The target is an mRNA interferase from Actinomycetota, a type of enzyme that cleaves messenger RNA.

Target sequence: MTEASQGEVWFCELEPTRGREQAGRRPVAVISVDQLGTGPSGLAIVVPLTTKPQDNPIRPRIDPPEGGLRERSWGLPDMVRSVDRSRLVERWGKLRPGTVEQLSARVRLLIRT

Starting antibody Fv: VH: QVQLQQSRAELARPGASVKMSCKASGYTFTSYAIQWVKQRPGQALEWIGYIRLYSGSTKNNQKFKDKATLTADKSSSTAYMQLSSLTSDDSAVYYCARTTPEESYWGQGTTLTVSS VL: DIVLTQSPAILSVTPGDSVSLSCRASQSVENRLHWYQQRSHESPRLLITYTSFLLSGIPSRFSGNGSGTDFTLNINSVETEDFGMYFCQQDLNSPITFGGGTKLEIK

Backbone model:
């Protein structure tokens, strides 16, 4: 059973159905608290990362070697999602706390009431 | 505690094959790739290749394409490297390793001696 | 293949000296240059990734700098446990390659 700690970067199978293991794989940053990612729910809350250049200020840039990233990447807080931890297939590294805070703050900005 | 425990030293004849093991403990085996590295006495390290454990896919240095075969057994958390058609140039210490930007773990090495 | 040339081959120093080890790449490796230490009869130990990022637990007397083709590993005030071999390694291009090493030995 995979555990997901806050700040970890994982290669993740984001495509939906059972049996389609290769489609839609990309790195994600775990932003959920450790209690969720090690708890009984089997879930983690993640922000996907992309290498496609972003000029949107809500999408922060993250450079190698942070998180074990191989290429310059951008976090996509507006695509935050919950995933089953079984979708986290390979751990690449861990983000600095400040980077996690940036991602989390931008998610909070988008869901404020 | 993360540990990579490699199999014992091997003595082989030219033309034979040998299969070395790298047993992982202290972490989720499929969550990290395993790399293999060769070191002859007094020489540089040479990268052989890696295996991604979640999929079983491999990438090999072309120099070792026909020499080294990388496999794994998920149920025993063990990676394997088979060396074929041994020559004296294959005499070396072979390491397995698991590396991320914040952590690097190496096995203790397996010494292979190929003597005629 | 990218060739990494390390100099000097042997560096003899007294504990307390500060030293710099050179690694030159045959073509640009950008910042994808990593440094390993190997003591006698031990496995390699990764010290620095991506030119200048120290791994957890590596003493701050180690530092790295450079870019492109020219890279340096610095050891401020060498300690007795620092003697051994040092290798650079690139992973920009396949195959991954290592330098021939610099032996740091006691004078």
């Amino acid at each position: 059973m995979t555990e997901a700690s806050q700040g970890e970067v994982w290669f993740c199978e984001l495509e939906p159905t059972r049996g389609r293991e290769q489609a839609g794989r990309r790195p994600v940053a775990v932003i959920s608290v450790d209690q969720l990612g090690t708890g009984p729910s089997g879930l983690a809350i993640v922000v996907p990362l992309t290498t496609k250049p972003q000029d949107n200020p809500i999408r922060p840039r993250i450079d190698p070697p942070e998180g074990g990233l191989r290429e310059r990447s951008w976090g996509l807080p507006d695509m935050v999602r919950s995933v089953d931890r079984s979708r986290l297939v390979e751990r690449w590294g861990k983000l600095r706390p400040g980077t996690v805070e940036q991602l989390s703050a931008r998610v909070r900005l988008l869901i404020r009431t | 505690q993360v540990q990579l425990q490699q199999s014992r030293a091997e003595l082989a004849r030219p033309g034979a094959s040998v299969k070395m093991s790298c047993k992982a403990s202290g972490y989720t085996f499929t969550s990290y790739a395993i790399q293999w590295v060769k070191q002859r006495p007094g020489q540089a390290l040479e990268w052989i290749g890696y295996i991604r454990l979640y999929s079983g896919s491999t990438k090999n240095n072309q120099k070792f394409k026909d020499k080294a075969t990388l496999t794994a057994d998920k149920s025993s958390s063990t990676a394997y490297m088979q060396l074929s058609s041994l020559t004296s140039d294959d005499s070396a210490v072979y390491y397995c390793a698991r590396t991320t930007p914040e952590e690097s773990y190496w096995g203790q090495g397996t010494t292979l001696t190929v003597s005629s | 293949d990218i060739v990494l040339t390390q100099s000097p081959a042997i560096l003899s120093v007294t504990p307390g000296d500060s030293v710099s080890l050179s690694c030159r790449a045959s073509q640009s490796v950008e910042n994808r240059l990593h440094w390993y230490q190997q003591r006698s009869h031990e496995s390699p130990r990764l010290l620095i990734t991506y030119t200048s990022f120290l791994l957890s637990g590596i003493p701050s007397r180690f530092s790295g700098n450079g870019s492109g083709t020219d890279f340096t590993l610095n050891i401020n005030s060498v300690e007795t446990e620092d003697f051994g071999m040092y290798f650079c390694q690139q992973d920009l291009n396949s195959p991954i390659t290592f330098g021939g090493g610099t032996k740091l030995e006691i004078k």

The site combines strand residues, including Trp10, Phe11 and Val89 to Lys94, with a loop from Pro64 to Glu71. Binder residues carry H: (heavy chain) or L: (light chain), target residues have no prefix, and numbering is sequential along each chain. All structures and binding outcomes here are computed rather than measured.

## Candidate 1

H:Arg52 forms a salt bridge with Glu90. What does H:R52F do to binding?

Result: It greatly weakens predicted binding, and no reliable pose emerges. Phenylalanine cannot pair with the charge on Glu90, which probably explains the loss. The starting design remains the current lead.

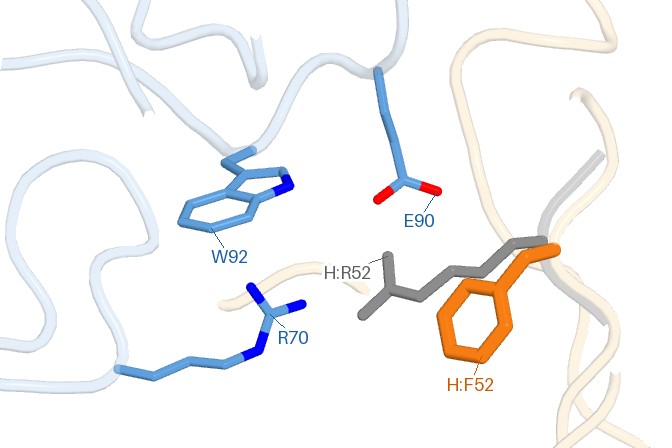
H:R52F overlaid on the lead's pose, with the old side chain gray, the new one orange, and target Arg70, Glu90 and Trp92 blue. Dashes in these pictures mark polar contacts in a single prediction; the discussion ignores those that don't recur across predictions.

## Candidate 2

H:Ser31 touches Trp10 and shares a backbone hydrogen bond with Arg91, H:Tyr32 rests against Arg91, and H:Tyr54 covers Phe11, Val89 and Glu90. How would you characterise the impact of H:S31N, H:Y32D and H:Y54V together?

Result: The modelled complex is strongly destabilised, its geometry uncertain. Removing both rings may cost packing, but no single change can be blamed.

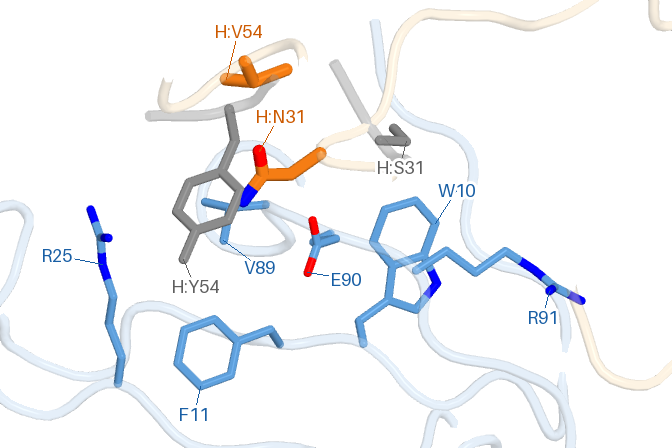
H:S31N and H:Y54V overlaid on the lead's pose near Trp10, Phe11 and Arg91.

## Candidate 3

H:Tyr32 contacts Arg91, H:Arg52 pairs with Glu90, and L:Tyr50 lies against Pro64 and Pro65. Do H:Y32E, H:R52E and L:Y50L improve on the current lead?

Result: No, predicted binding declines sharply, with no dependable pose. Repulsion between H:Glu52 and Glu90 is plausible, though the lost tyrosines may also matter.

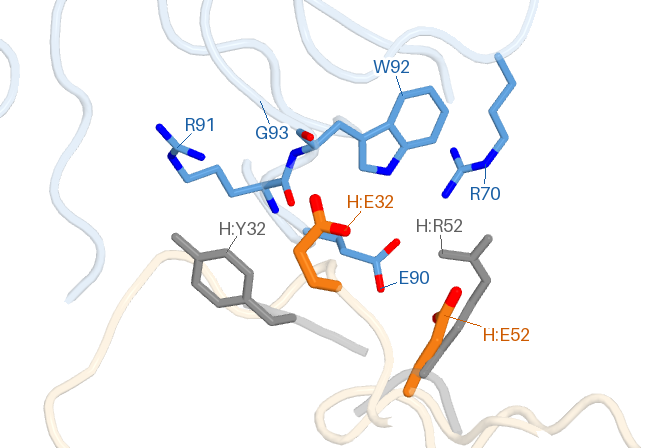
H:Y32E and H:R52E overlaid on the lead's pose near Glu90 and Arg91.

## Candidate 4

L:Arg32 hydrogen-bonds to the Arg70 backbone. Is L:R32K favourable or unfavourable?

Result: Neither; the prediction looks neutral, and the lead stays. L:Lys32 instead forms a salt bridge with Glu71. H:Glu102 trades its Arg91 salt bridge for a hydrogen bond to the Gly67 backbone, H:Tyr32 hydrogen-bonds to Arg91, and L:Thr49 meets Pro65. Gains and losses may cancel.

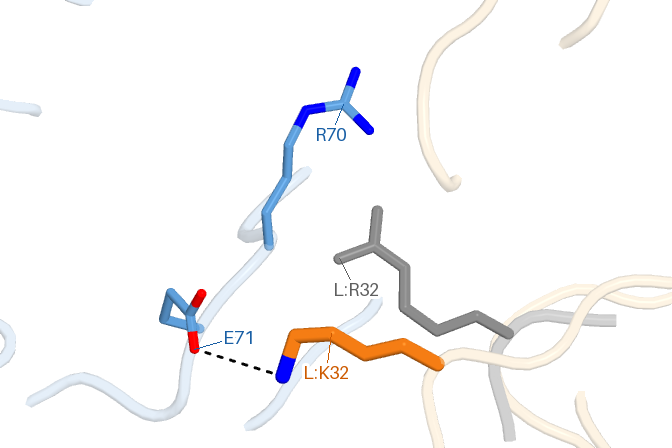
L:R32K beside Arg70 and Glu71.

## Candidate 5

H:Ser31 contacts Trp10 and Arg91, H:Arg52 pairs with Glu90, and L:Arg32 bonds to the Arg70 backbone. Do H:S31D, H:R52F and L:R32Y cost us anything?

Result: Yes, much predicted binding is lost, and the binder's placement is unclear. H:R52F is damaging alone and could suffice to explain this.

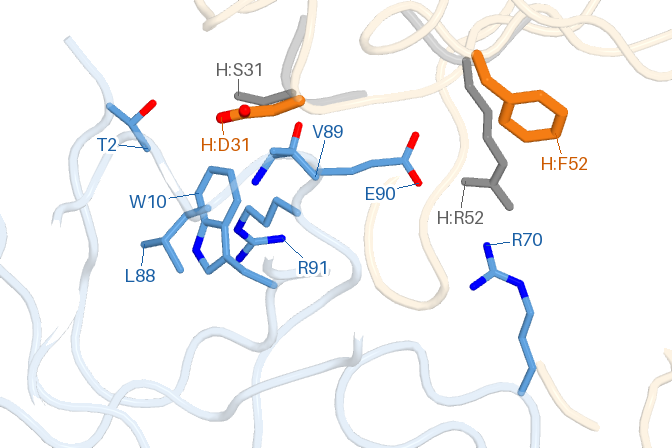
H:S31D and H:R52F overlaid on the lead's pose near Trp10, Glu90 and Arg91.

## Candidate 6

H:Ser31 sits against Trp10, its backbone bonded to that of Arg91. What does H:S31D alone do to binding?

Result: It weakens predicted binding severely, leaving no trustworthy pose. Aspartate may bring negative charge too close to Glu90.

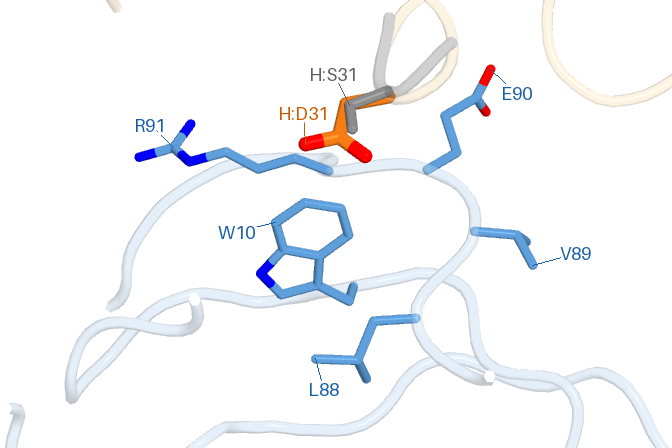
H:S31D overlaid on the lead's pose near Trp10, Glu90 and Arg91.

## Candidate 7

L:Asn31, in CDR-L1, makes no consistent contact with the target. How does L:N31E affect the bound state?

Result: The computed bound state is greatly destabilised and poorly defined. The contacts do not explain why.

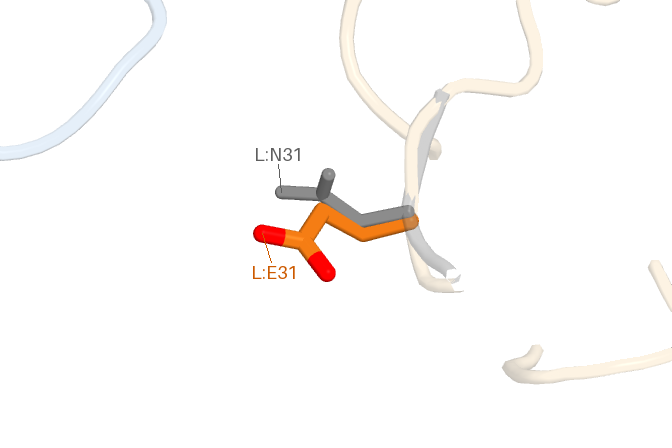
L:N31E overlaid on the lead's pose, with no target residue close enough to draw.

## Candidate 8

H:Thr100, in CDR-H3, only grazes Arg91 and Trp92. Does H:T100Y improve on the current lead?

Result: No, expected binding declines steeply, and the binder cannot be placed reliably. There may be no room for the much larger ring.

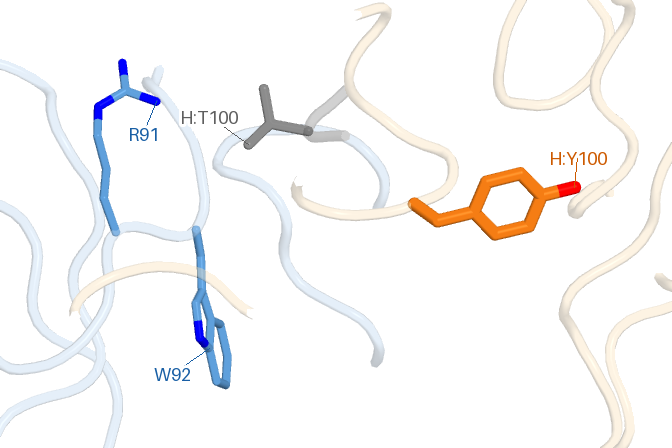
H:T100Y overlaid on the lead's pose near Arg91 and Trp92.

## Candidate 9

H:Tyr54 covers Phe11, Val89 and Glu90, H:Pro101 meets Pro65 and Gly68, and L:Phe53 rests on Pro65. Are H:Y54R, H:P101I and L:F53I together favourable or unfavourable?

Result: Strongly unfavourable in the prediction, with no settled pose. Lost aromatic packing and a looser CDR-H3 are possible causes that this candidate cannot separate.

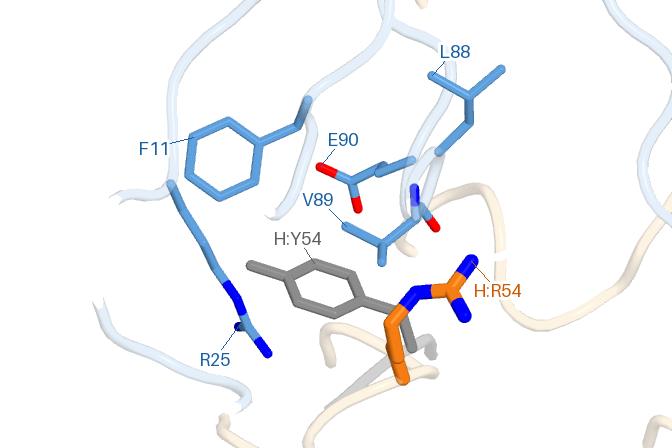
H:Y54R overlaid on the lead's pose near Phe11, Arg25, Val89 and Glu90.

## Candidate 10

H:Ala33 brushes Glu90, H:Glu102 pairs with Arg91 and touches Gly93, and L:Arg32 bonds to the Arg70 backbone. Do H:A33P, H:E102Q and L:R32K cost us anything?

Result: No, predicted binding improves, and all three changes enter the current lead. H:Pro33 presses against Glu90. H:Gln102 hydrogen-bonds to the Pro65 and Lys94 backbones and lies against Gly67 and Gly68. L:Lys32 keeps the Arg70 bond and pairs with Glu71. H:Pro101 now touches Arg70, and L:Tyr50 bonds to that residue's backbone.

Glutamine's amide both donates and accepts hydrogen bonds, which may suit exposed backbone better than a carboxylate, but its contribution is not isolated.

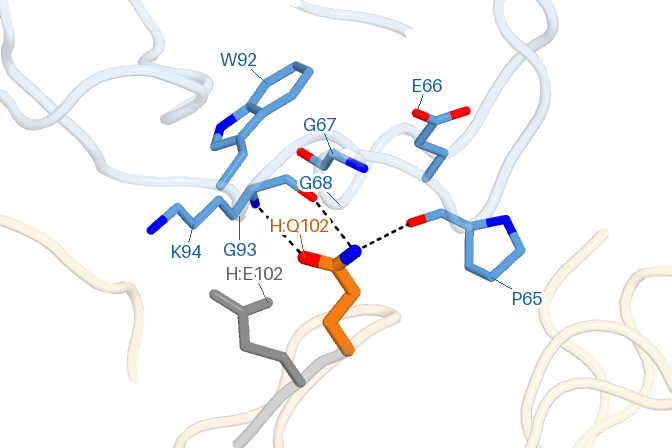
H:E102Q among Pro65, Gly67, Gly68 and Lys94.

## Candidate 11

H:Ser31 contacts Trp10 and Arg91, H:Gln102 links the Pro65 and Lys94 backbones, and L:Phe53 touches Pro65. What do H:S31D, H:Q102G and L:F53V do to binding?

Result: They greatly weaken predicted binding and leave the pose in doubt. H:S31D is already harmful in the starting design, and removing the amide and ring may add to the damage.

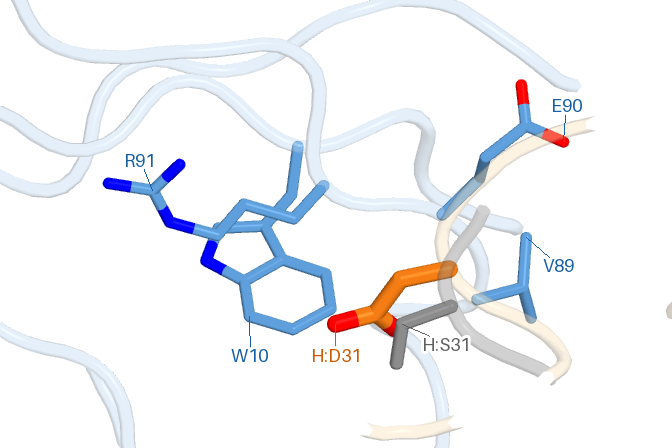
H:S31D overlaid on the lead's pose near Trp10, Val89, Glu90 and Arg91.

## Candidate 12

L:Phe53 lies against Pro65. How would you characterise the impact of L:F53H?

Result: The modelled bound state is strongly destabilised. Histidine's smaller, more polar ring is probably a poorer partner for the nonpolar proline.

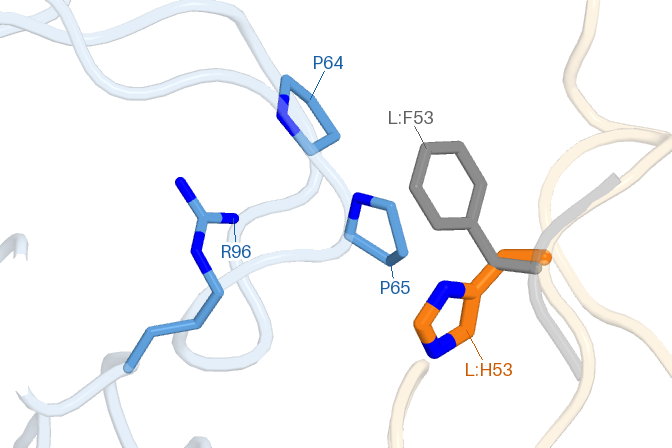
L:F53H near Pro64, Pro65 and Arg96.

## Candidate 13

L:Lys32 bonds to the Arg70 backbone and forms a salt bridge with Glu71. Does L:K32R improve on the current lead?

Result: Yes, predicted binding improves, and the change is kept. The restored arginine makes neither contact and sits near the like charge of Arg70, so the contacts do not explain the gain. The lead now differs from the start only by H:A33P and H:E102Q, which jointly account for its advantage.

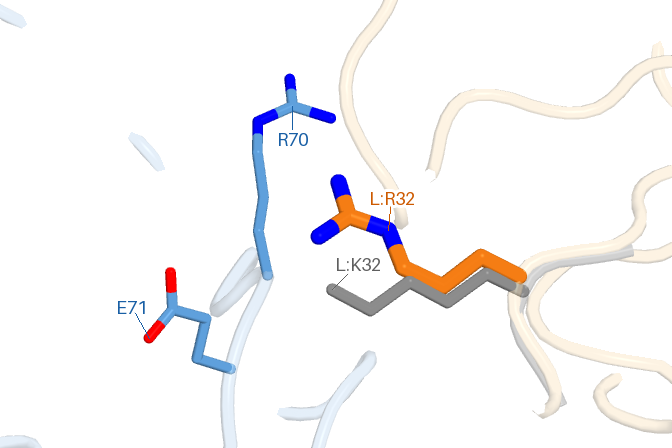
L:K32R beside Arg70 and Glu71.

## Candidate 14

L:Phe53 still rests on Pro65. With L:Arg32 restored, is L:F53H favourable or unfavourable?

Result: It is predicted to be very unfavourable, although histidine still touches Pro65 and H:Gln102 gains a hydrogen bond to that residue's backbone. The ring's chemistry seems to matter more than contact alone.

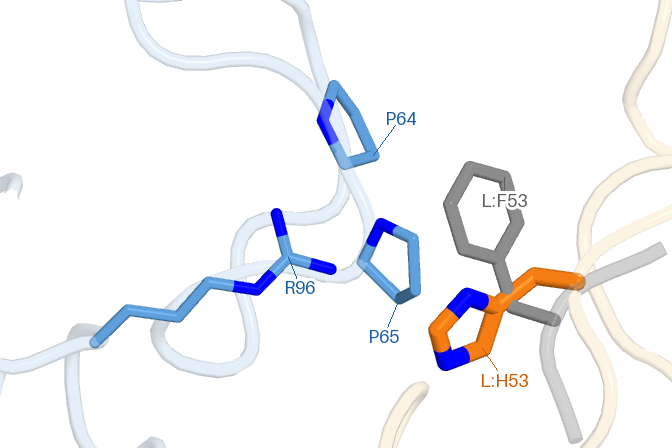
L:F53H beside Pro64, Pro65 and Arg96.

## Candidate 15

H:Thr99, in CDR-H3, has only glancing contact with Arg70. Does H:T99Y cost us anything?

Result: Yes, computed binding falls sharply, with no convincing pose. As at H:Thr100, tyrosine may crowd the interface or distort the loop.

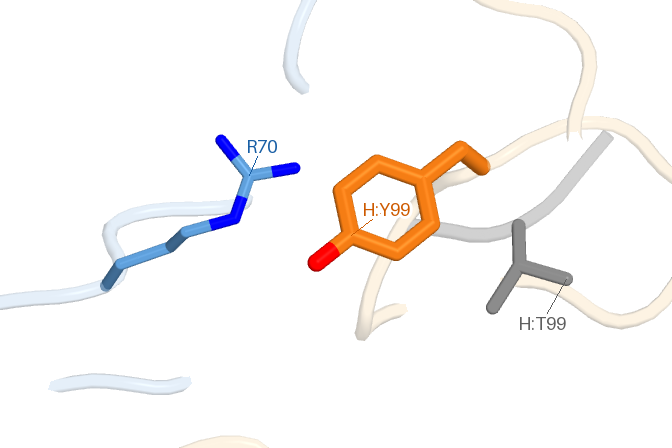
H:T99Y overlaid on the lead's pose near Arg70.

## Candidate 16

H:Ser31 touches Trp10 and bonds backbone to backbone with Arg91. What does H:S31H do to binding?

Result: It strengthens predicted binding and joins the current lead. H:His31 keeps both contacts and reaches Thr2, adding packing and a hydrogen bond. H:Gln102 shifts a hydrogen bond from the Gly68 backbone to that of Pro65. Histidine probably helps by extending the contact surface without aspartate's negative charge.

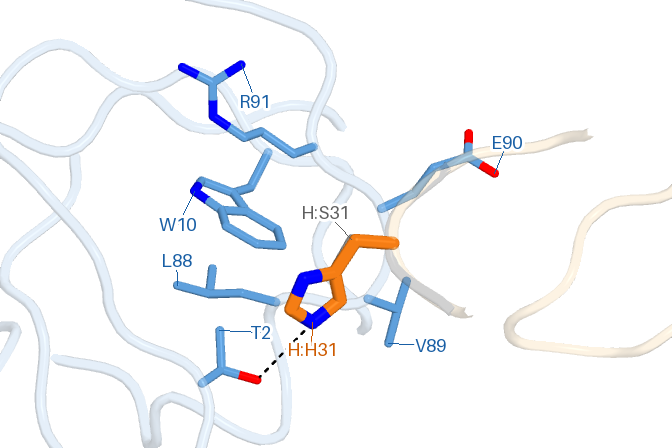
H:S31H among Thr2, Trp10, Glu90 and Arg91.

## Candidate 17

L:Glu30, in CDR-L1, has no persistent contact with the target. How does L:E30R affect the bound state?

Result: Its predicted stability is essentially unaltered, and the lead stays. L:Arg30 forms a salt bridge with Glu71, but the cost of shedding water may offset that attraction.

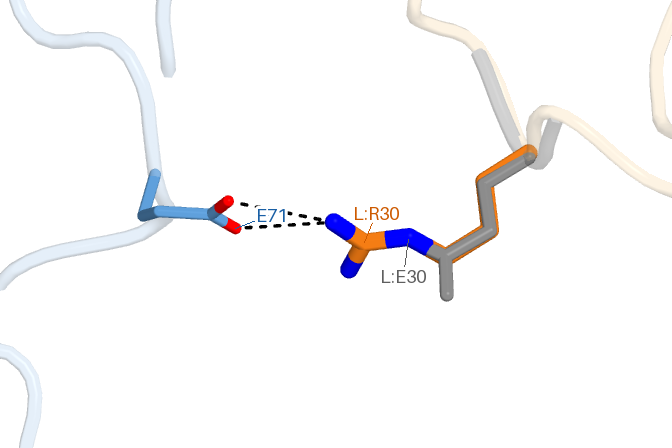
L:E30R beside Glu71.

## The final design and what the target wants

The best design is candidate 16, which carries H:S31H, H:A33P and H:E102Q. It is predicted to bind far better than the start, with a confidently modelled interface.

Final sequence: VH: QVQLQQSRAELARPGASVKMSCKASGYTFTHYPIQWVKQRPGQALEWIGYIRLYSGSTKNNQKFKDKATLTADKSSSTAYMQLSSLTSDDSAVYYCARTTPQESYWGQGTTLTVSS VL: DIVLTQSPAILSVTPGDSVSLSCRASQSVENRLHWYQQRSHESPRLLITYTSFLLSGIPSRFSGNGSGTDFTLNINSVETEDFGMYFCQQDLNSPITFGGGTKLEIK

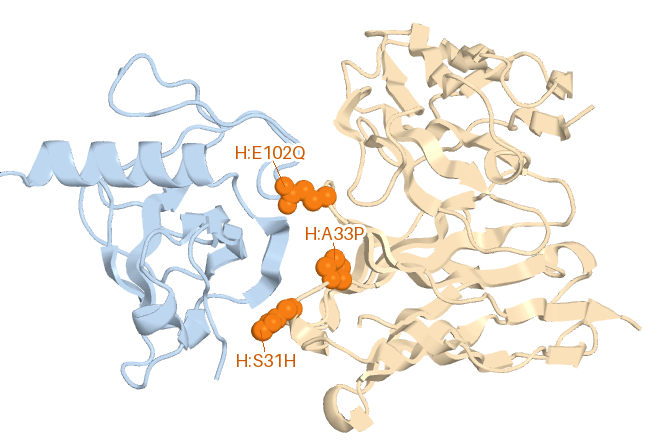
The final complex, with the target pale blue, the binder pale orange, and side chains that differ from the start as orange spheres.

Along the strands, the predictions favour H:His31 against Thr2 and Trp10, positive H:Arg52 opposite Glu90, and the combination of H:Pro33 against Glu90 with a neutral amide, H:Gln102, linking the Lys94 and Pro65 backbones. The best design also retains aromatic H:Tyr32 on Arg91 and H:Tyr54 on Phe11 and Val89, though neither is tested alone.

At the target's loop, they favour a nonpolar ring, L:Phe53, on Pro65. H:Pro101 and L:Tyr50 supply further packing, and L:Asp91 pairs with Arg70. Once H:Pro33 and H:Gln102 are present, L:Arg32 is preferred to lysine.

The predictions disfavour acidic replacements for H:Ser31 or L:Asn31, tyrosine in place of H:Thr99 or H:Thr100, histidine in place of L:Phe53, and loss of H:Arg52. An added salt bridge to Glu71 brings no predicted benefit by itself.